The target is the sulfur reduction protein DsrE from Chloroflexota.

Target sequence: MESVLMLINSAPSSVNTQRAGQLARTLHEQGQAVSLFLLQDGVLAALKDEAALRDLPREIACYALSEDLTLRGFTPLKVREQVQVANYTRLVALFDQHTRVIGAL

Starting minibinder sequence: QEDLEELKKIVEEELEKEAEKLEKSGNPSKADEEKLMILLYLRKMLRKYLKRGEITEEEEEEIYEVFREYMELKEKWEKSQ

The two are predicted to dock like this:
């Protein structure tokens, strides 16, 4: 089974984030293990008030970079419970744990 | 293949340095994060190509282009400090 790590660095309202969400759903429906890693402006999709990416299956793991949340003035209390706040050590591990990495570089 | 092994060694050394820098920083820059992502991508692809034992001309061009992008980010960042 393929495993895919998707890097999302665009704001929740962007076409890129919407397309990433659609792709994640499609890959999941095809039987692939999918994880999302939110960084830069992408961490805004992790916030409790944000609707983007909420429709995805719960089996899709979602991470948000703590450093980028802090830079934008958000504490972990503002992050949805389903999203894991992660550091750079976790990001490095996730690269090794997935067969493919796609997204904004 | 010796060139790719040497590039992999360079990428792994740079990755260790950048990861340590980011872990010690309380306010990492966007450029530092981009450098880490590029190095992780390069390491993953170099491991894949070396394990496979062959690389297409297109794959080789991509690897060196991405490495050049890393070096440009590194140079730009050093000038701004």
């Amino acid at each position: 089974m393929e495993s895919v790590l998707m890097l999302i660095n665009s704001a929740p309202s962007s076409v890129n984030t919407q397309r990433a969400g659609q792709l994640a759903r499609t890959l999941h429906e095809q039987g692939q293990a999918v994880s999302l890693f939110l960084l830069q402006d992408g961490v805004l999709a992790a916030l409790k008030d944000e609707a983007a990416l909420r429709d995805l299956p719960r089996e899709i793991a979602c991470y948000a970079l703590s450093e980028d949340l802090t830079l934008r003035g958000f504490t972990p209390l503002k992050v949805r419970e389903q999203v894991q706040v992660a550091n750079y050590t976790r990001l490095v591990a996730l690269f090794d744990q997935h067969t493919r990495v796609i997204g904004a570089l | 293949q010796e060139d790719l092994e040497e590039l992999k060694k360079i990428v792994e050394e740079e990755l260790e340095k950048e990861a340590e820098k980011l872990e010690k920083s309380g306010n990492p820059s966007k450029a530092d994060e981009e450098k880490l992502m590029i190095l992780l991508y390069l390491r993953k692809m170099l491991r894949k190509y070396l394990k496979r034992g062959e690389i297409t001309e297109e794959e080789e061009e991509e690897i060196y282009e991405v490495f050049r992008e890393y070096m440009e980010l590194k140079e730009k960042w050093e000038k701004s400090q």

All structures and changes in binding described here are computational predictions, and none has been checked by experiment.

## Candidate 1: positions 44 and 47

With Lys44→Arg and Arg47→Leu, the binder ranks lower than its parent, the starting design. In the parent's second helix, Lys44 hydrogen-bonds to the backbone of target Phe95 and His98 and rests against Val101, while Arg47 forms a salt bridge with target Asp96. The candidate has no reliable docked position. Leucine cannot form that salt bridge, and arginine may fit the backbone site less well than lysine, so either substitution could be responsible.

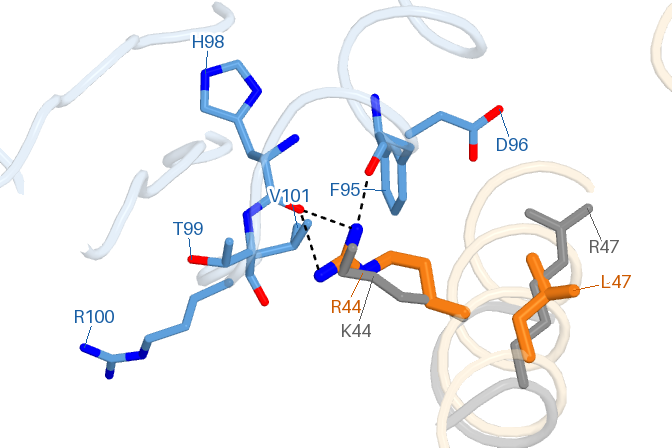
Lys44→Arg and Arg47→Leu near target Phe95, Asp96, His98 and Val101, with old side chains in gray, new ones in orange and target residues in blue. The close-ups each come from a single predicted structure, whose polar contacts are dashed; a bond that most other predictions lack is treated as absent in the text.

## Candidate 2: position 36

Leu36→Val ranks lower. Leu36, on the binder's second helix, lies against the ring of target Tyr88, and with valine the binding mode becomes uncertain. Valine is shorter, and its branch next to the backbone suits a helix less well, so it may give up both reach and local stability.

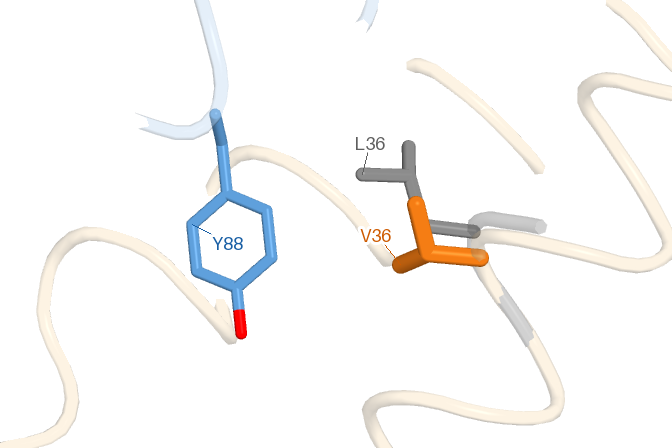
Leu36→Val beside target Tyr88.

## Candidate 3: positions 30 and 69

Together, Lys30→Asn and Glu69→Arg rank far higher, and this candidate becomes the parent. Lys30, early in the second helix, only packs against target Gln40. Asn30 keeps that contact and adds a backbone hydrogen bond to it. Position 69, in the third helix, has no steady contact here with either side chain. A compact residue may let the binder settle closer to the Gln40 loop, but the charge reversal at 69 could also contribute.

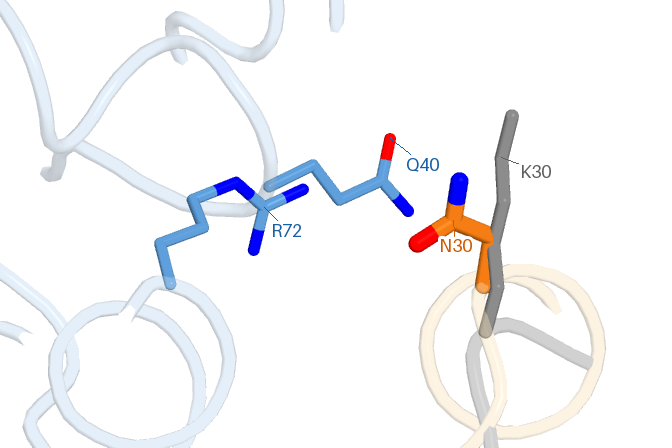
Lys30→Asn with target Gln40 and Arg72.

## Candidate 4: position 32

Asp32→Glu places the design below its parent. Neither acid at this second-helix position holds a contact with the target. Elsewhere, binder Pro28 comes to touch target Glu67, while binder Met37 loses its packing against target Leu7. The longer side chain may shift the helix at the expense of a hydrophobic contact, though the link is indirect.

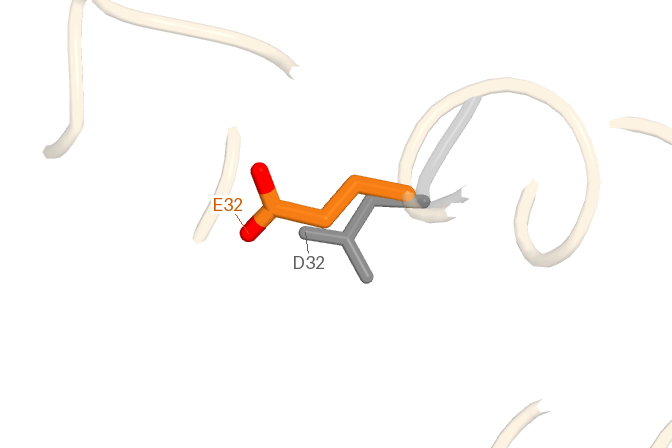
Asp32→Glu, with no target residue near enough to be drawn.

## Candidate 5: positions 22 and 30

The pair Leu22→Met and Asn30→Arg ranks far lower. The parent uses Leu22, in its first helix, to cover target Tyr88 and Asn30 to engage target Gln40, but the candidate cannot be placed with confidence. Arginine restores a long, positive side chain like the earlier lysine, which may be unwelcome near target Arg72. The more flexible methionine could share the blame.

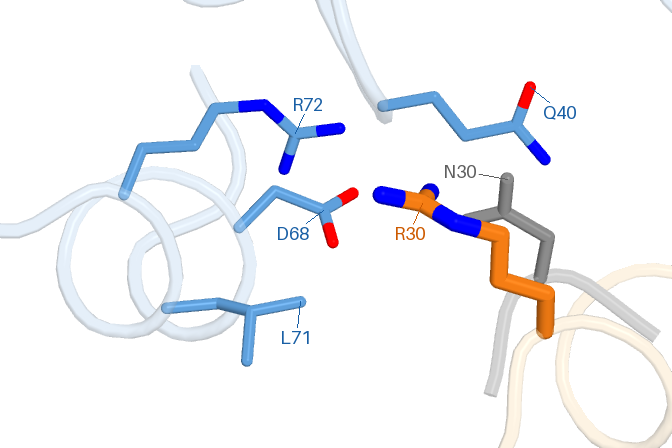
Asn30→Arg among target Gln40, Asp68, Leu71 and Arg72.

## Candidate 6: position 19

Ala19→Phe ranks higher and is carried forward. Alanine at this first-helix position makes no lasting contact, whereas phenylalanine reaches Tyr88, Thr89 and Val92 on a target helix. The ring probably improves predicted binding by burying nonpolar surface that a methyl group leaves uncovered.

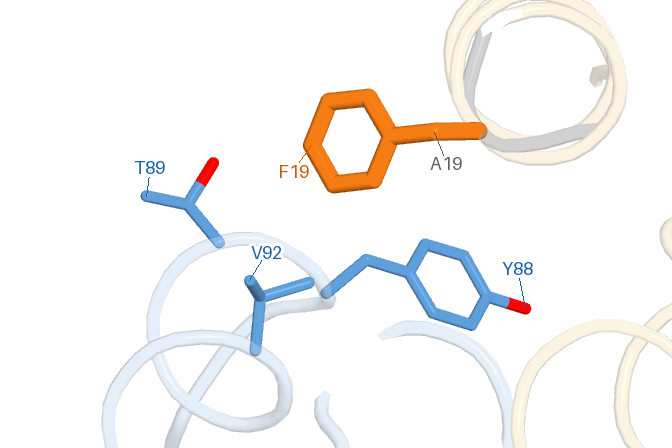
Ala19→Phe with target Tyr88, Thr89 and Val92.

## Candidate 7: positions 27 and 40

Combining Asn27→Tyr with Leu40→Ile gives a much lower rank. Asn27, in the loop between the binder's first two helices, only grazes target Leu71. Leu40, in the second helix, sits against target Val92 and Phe95. No dependable complex emerges for the candidate. Tyrosine may crowd the loop, or isoleucine's different branching may spoil the hydrophobic fit.

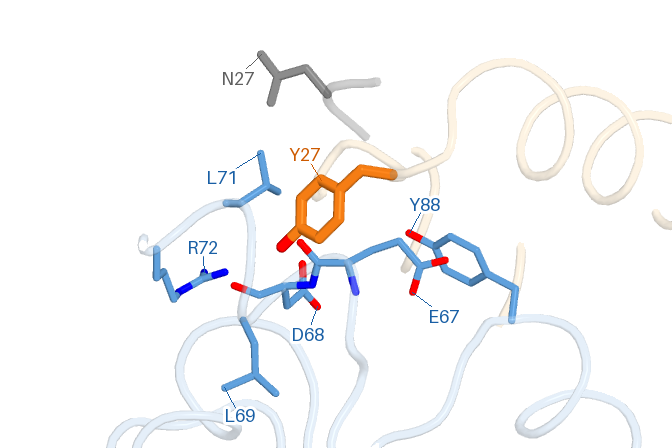
Asn27→Tyr, overlaid on the parent's pose, near target Glu67, Asp68, Leu71 and Arg72.

## Candidate 8: positions 22 and 33

Leu22→Trp with Glu33→Thr falls far below the parent. Both original residues pack against target Tyr88, and Glu33, on the second helix, also hydrogen-bonds to it despite lying near the like charge of target Asp68. The candidate's placement is unresolved. Threonine removes the like charge but is probably too short to replace glutamate's contacts, and tryptophan may be too bulky for leucine's space.

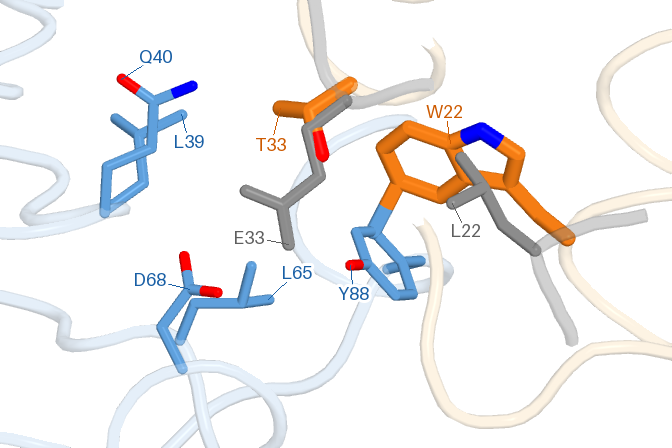
Glu33→Thr and Leu22→Trp around target Tyr88, with Leu39, Gln40 and Asp68 also shown.

## Candidate 9: positions 22 and 40

A much lower rank follows Leu22→Tyr and Leu40→Met. The parent's two leucines cover target Tyr88 and the Val92–Phe95 patch respectively, and without them no convincing docking is found. Both replacements can pack against nonpolar surface, so shape may matter more than hydrophobicity at one or both sites.

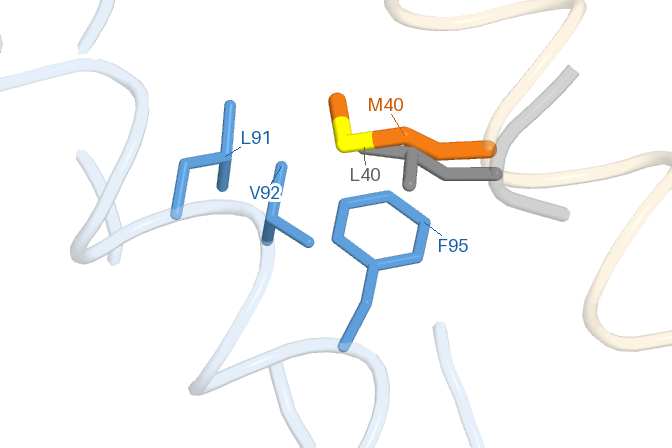
Leu40→Met facing target Leu91, Val92 and Phe95.

## Candidate 10: positions 33 and 40

The candidate carrying Glu33→Ile and Leu40→Phe ranks far lower, and its position on the target is uncertain. Isoleucine cannot make the hydrogen bond that Glu33 forms with target Tyr88. Phenylalanine needs more room than Leu40 takes up against target Val92 and Phe95. Either could unseat the second helix.

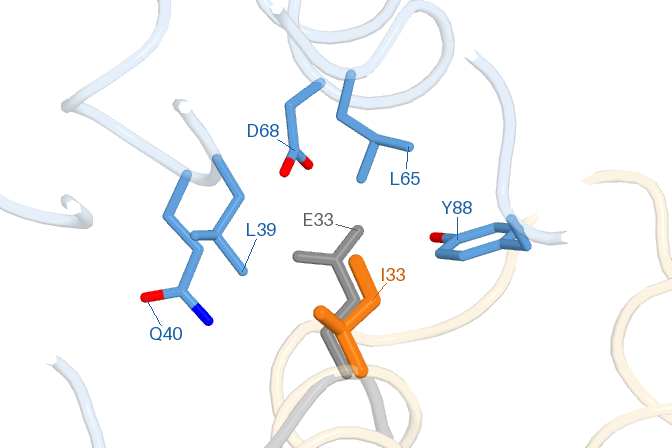
Glu33→Ile, superimposed on the parent's pose, with target Leu39, Gln40, Asp68 and Tyr88.

## Candidate 11: positions 19 and 40

Phe19→Trp and Leu40→Val rank well below the parent, by a large margin. Trp19 still touches target Tyr88, Thr89 and Val92, and Val40 still touches target Val92 and Phe95, so the contacts do not explain the drop. Valine may fill its space less completely, or the larger ring may sit less comfortably.

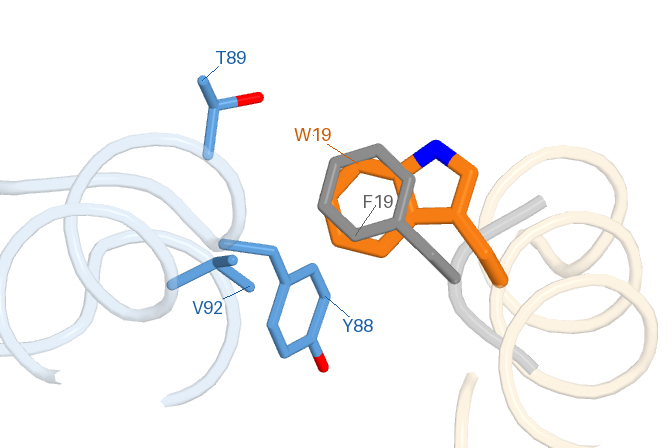
Phe19→Trp with target Tyr88, Thr89 and Val92.

## Candidate 12: position 33

On its own, Glu33→Asn ranks far lower. Glutamate's packing and hydrogen bond with target Tyr88 give way to a poorly defined complex. Asparagine is polar and avoids repelling target Asp68, but it is shorter and uncharged. Glutamate's reach, its charge or both appear to be worth more than relief from that repulsion.

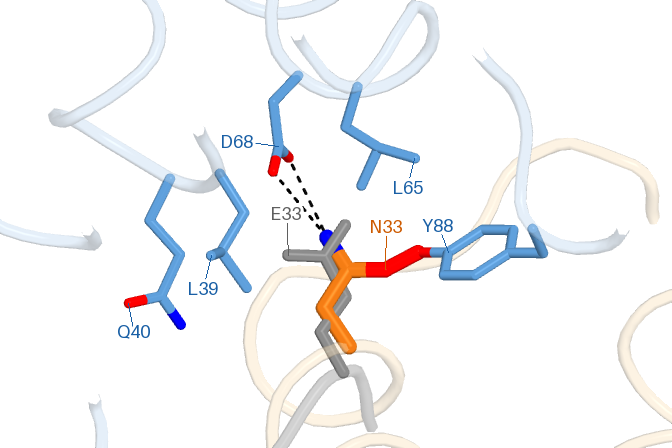
Glu33→Asn near target Gln40, Asp68 and Tyr88.

## Candidate 13: position 44

Lys44→Ser lowers the rank. In the parent, lysine packs along target Thr99 and Val101 and hydrogen-bonds to the backbone of Phe95 and His98, while serine merely brushes Phe95. Backbone carbonyls at the end of a helix are good partners for an ammonium group, and serine is probably too short to reach them.

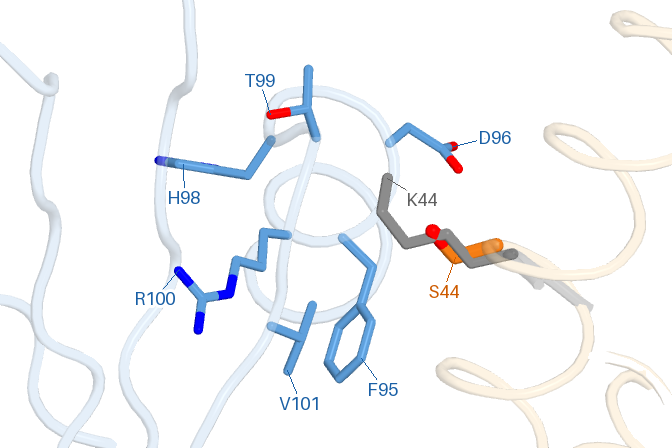
Lys44→Ser with target Phe95, His98, Thr99 and Val101.

## Candidate 14: positions 23 and 34

With Glu23→Gln and Glu34→Asp, the design ranks higher and replaces the parent. Glu23, in the first helix, hydrogen-bonds to target Thr89 in the starting design but by now only skims it, and Gln23 lightly touches both Tyr88 and Thr89. In the second helix, Glu34 has no steady partner, whereas Asp34 hydrogen-bonds to target Gln40. That bond is a plausible source of the gain, although neither substitution is tested alone.

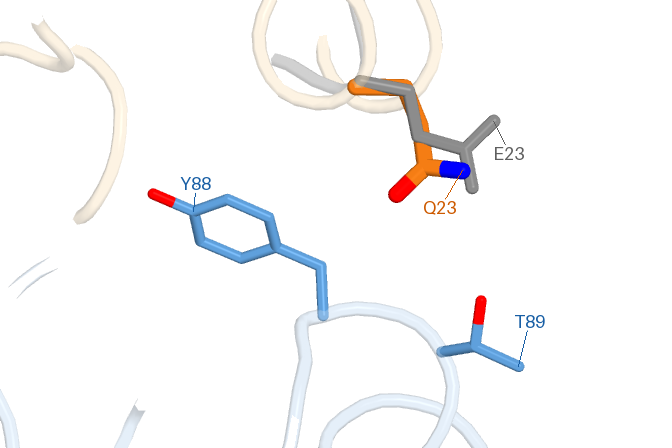
Glu23→Gln beside target Tyr88 and Thr89.

## Candidate 15: positions 50 and 80

Leu50→Lys and Ser80→Gln leave the rank essentially unchanged, and the parent is kept. These positions, in the second and third helices, make no sustained contact before or after. The result is consistent with sites that lie outside the interface and accept polar side chains.

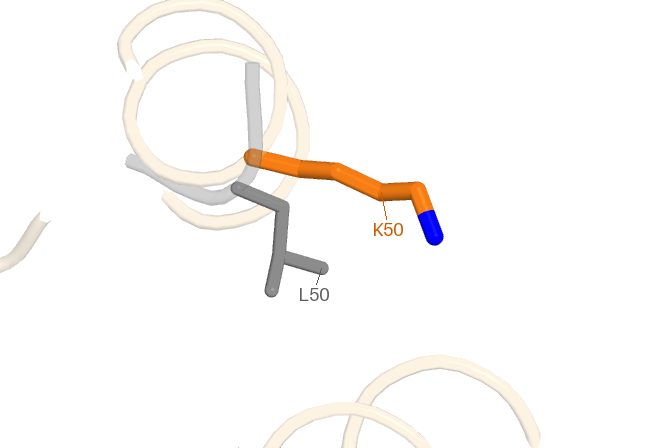
Leu50→Lys, with no target residue close enough to appear.

## Candidate 16: positions 34 and 40

Asp34→Glu paired with Leu40→Phe ranks far lower and yields no trustworthy binding mode. The first substitution restores the glutamate that earlier failed to bond with target Gln40. The second again puts a ring where leucine meets target Val92 and Phe95. Phe40 is common to this candidate and candidate 10, which casts suspicion on it without isolating its effect.

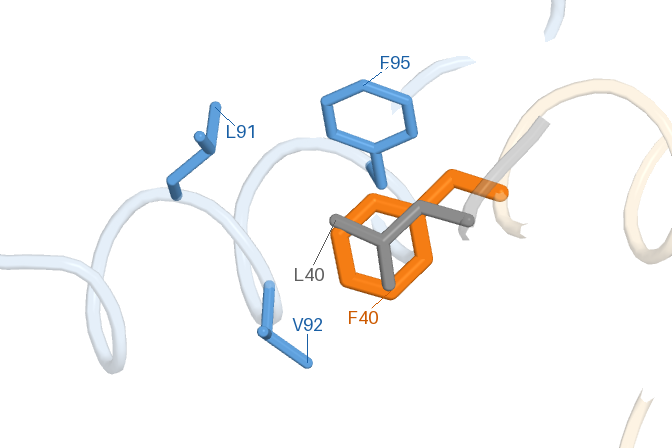
Leu40→Phe facing target Leu91, Val92 and Phe95.

## Candidate 17: position 33

Glu33→Gln drops the design far down the ranking. Glutamine keeps a hydrogen bond to target Tyr88 and turns the like-charge encounter with Asp68 into another. However, it no longer packs on Tyr88, binder Asn30 loses its backbone bond to target Gln40, and binder Met37 leaves target Leu7. The new bond may draw the helix out of position. Since glutamine matches glutamate in length, the carboxylate itself seems to matter.

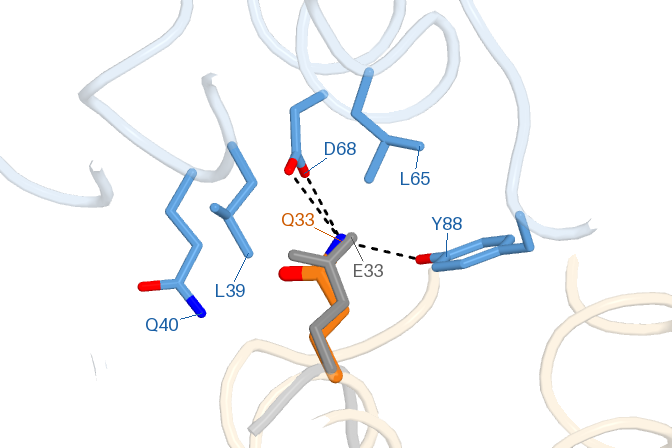
Glu33→Gln with target Leu39, Gln40, Asp68 and Tyr88.

## Candidate 18: position 69

Arg69→Lys ranks about level with the parent, which stays in place. Arg69 initially has no steady contact, but in the present parent it hydrogen-bonds to the backbone of Leu105, the target's last residue. Lysine makes the same bond, suggesting that either long, positive donor serves here.

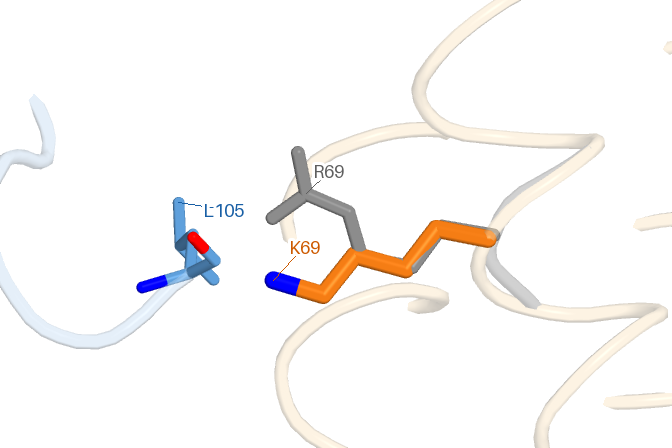
Arg69→Lys beside target Leu105.

## Candidate 19: positions 19 and 36

Phe19→Leu together with Leu36→Gln ranks far lower. In the parent, Phe19 spans target Tyr88, Thr89 and Val92, and Leu36 lies in light contact with target Tyr88 and Leu91. The candidate has no well-supported placement. Leucine offers less surface than the ring, and glutamine brings a polar amide to a largely nonpolar patch, so both may weaken the packing around Tyr88.

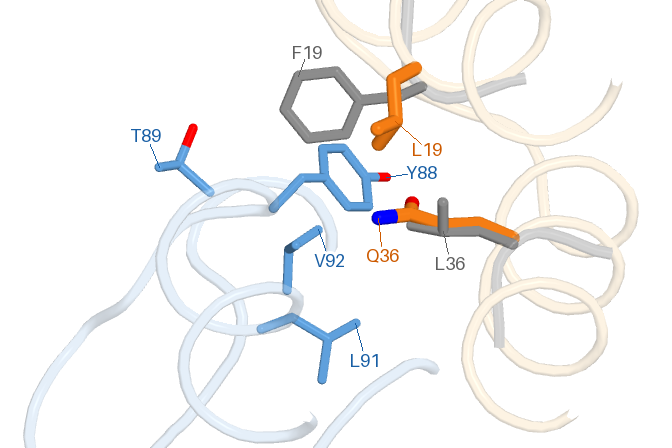
Phe19→Leu and Leu36→Gln, laid over the parent's pose, with target Tyr88, Thr89, Leu91 and Val92.

## What the target asks of a binder

The best design overall is candidate 14, which carries Ala19→Phe, Glu23→Gln, Lys30→Asn, Glu34→Asp and Glu69→Arg. It ranks far higher than the starting design, and its interface is predicted with confidence.

Final sequence: QEDLEELKKIVEEELEKEFEKLQKSGNPSNADEDKLMILLYLRKMLRKYLKRGEITEEEEEEIYEVFRRYMELKEKWEKSQ

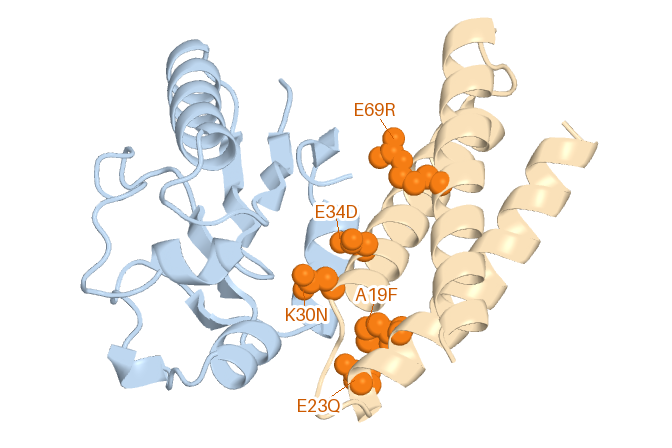
The whole final complex, with the target in pale blue, the binder in pale orange and side chains that differ from the start as orange spheres.

The predictions favor closely fitted hydrophobic cover for the target helix bearing Tyr88, Val92 and Phe95. Phenylalanine at binder position 19 improves on alanine, and leucine is the best-supported choice at 22, 36 and 40. Every candidate that replaces one of these leucines ranks lower, although only position 36 is tested alone. Binder Met37 and Tyr41 extend the packing, the first to target Leu7 and Leu39 and the second to Leu105.

Among the polar contacts, the predictions favor glutamate at binder position 33 against target Tyr88, even with Asp68 nearby. They also favor the short Asn30 and Asp34 beside target Gln40, though each arrives with a second substitution. Further along, long positive side chains suit the target: binder Lys44 reaches the backbone of Phe95 and His98, Arg43 and Arg47 pair with Asp96, and either arginine or lysine at 69 meets the backbone of Leu105.

The changes to avoid, on this computed evidence, are neutralizing Glu33, shortening Lys44, reshaping the interface leucines and lengthening Asp32, even though that residue holds no contact of its own.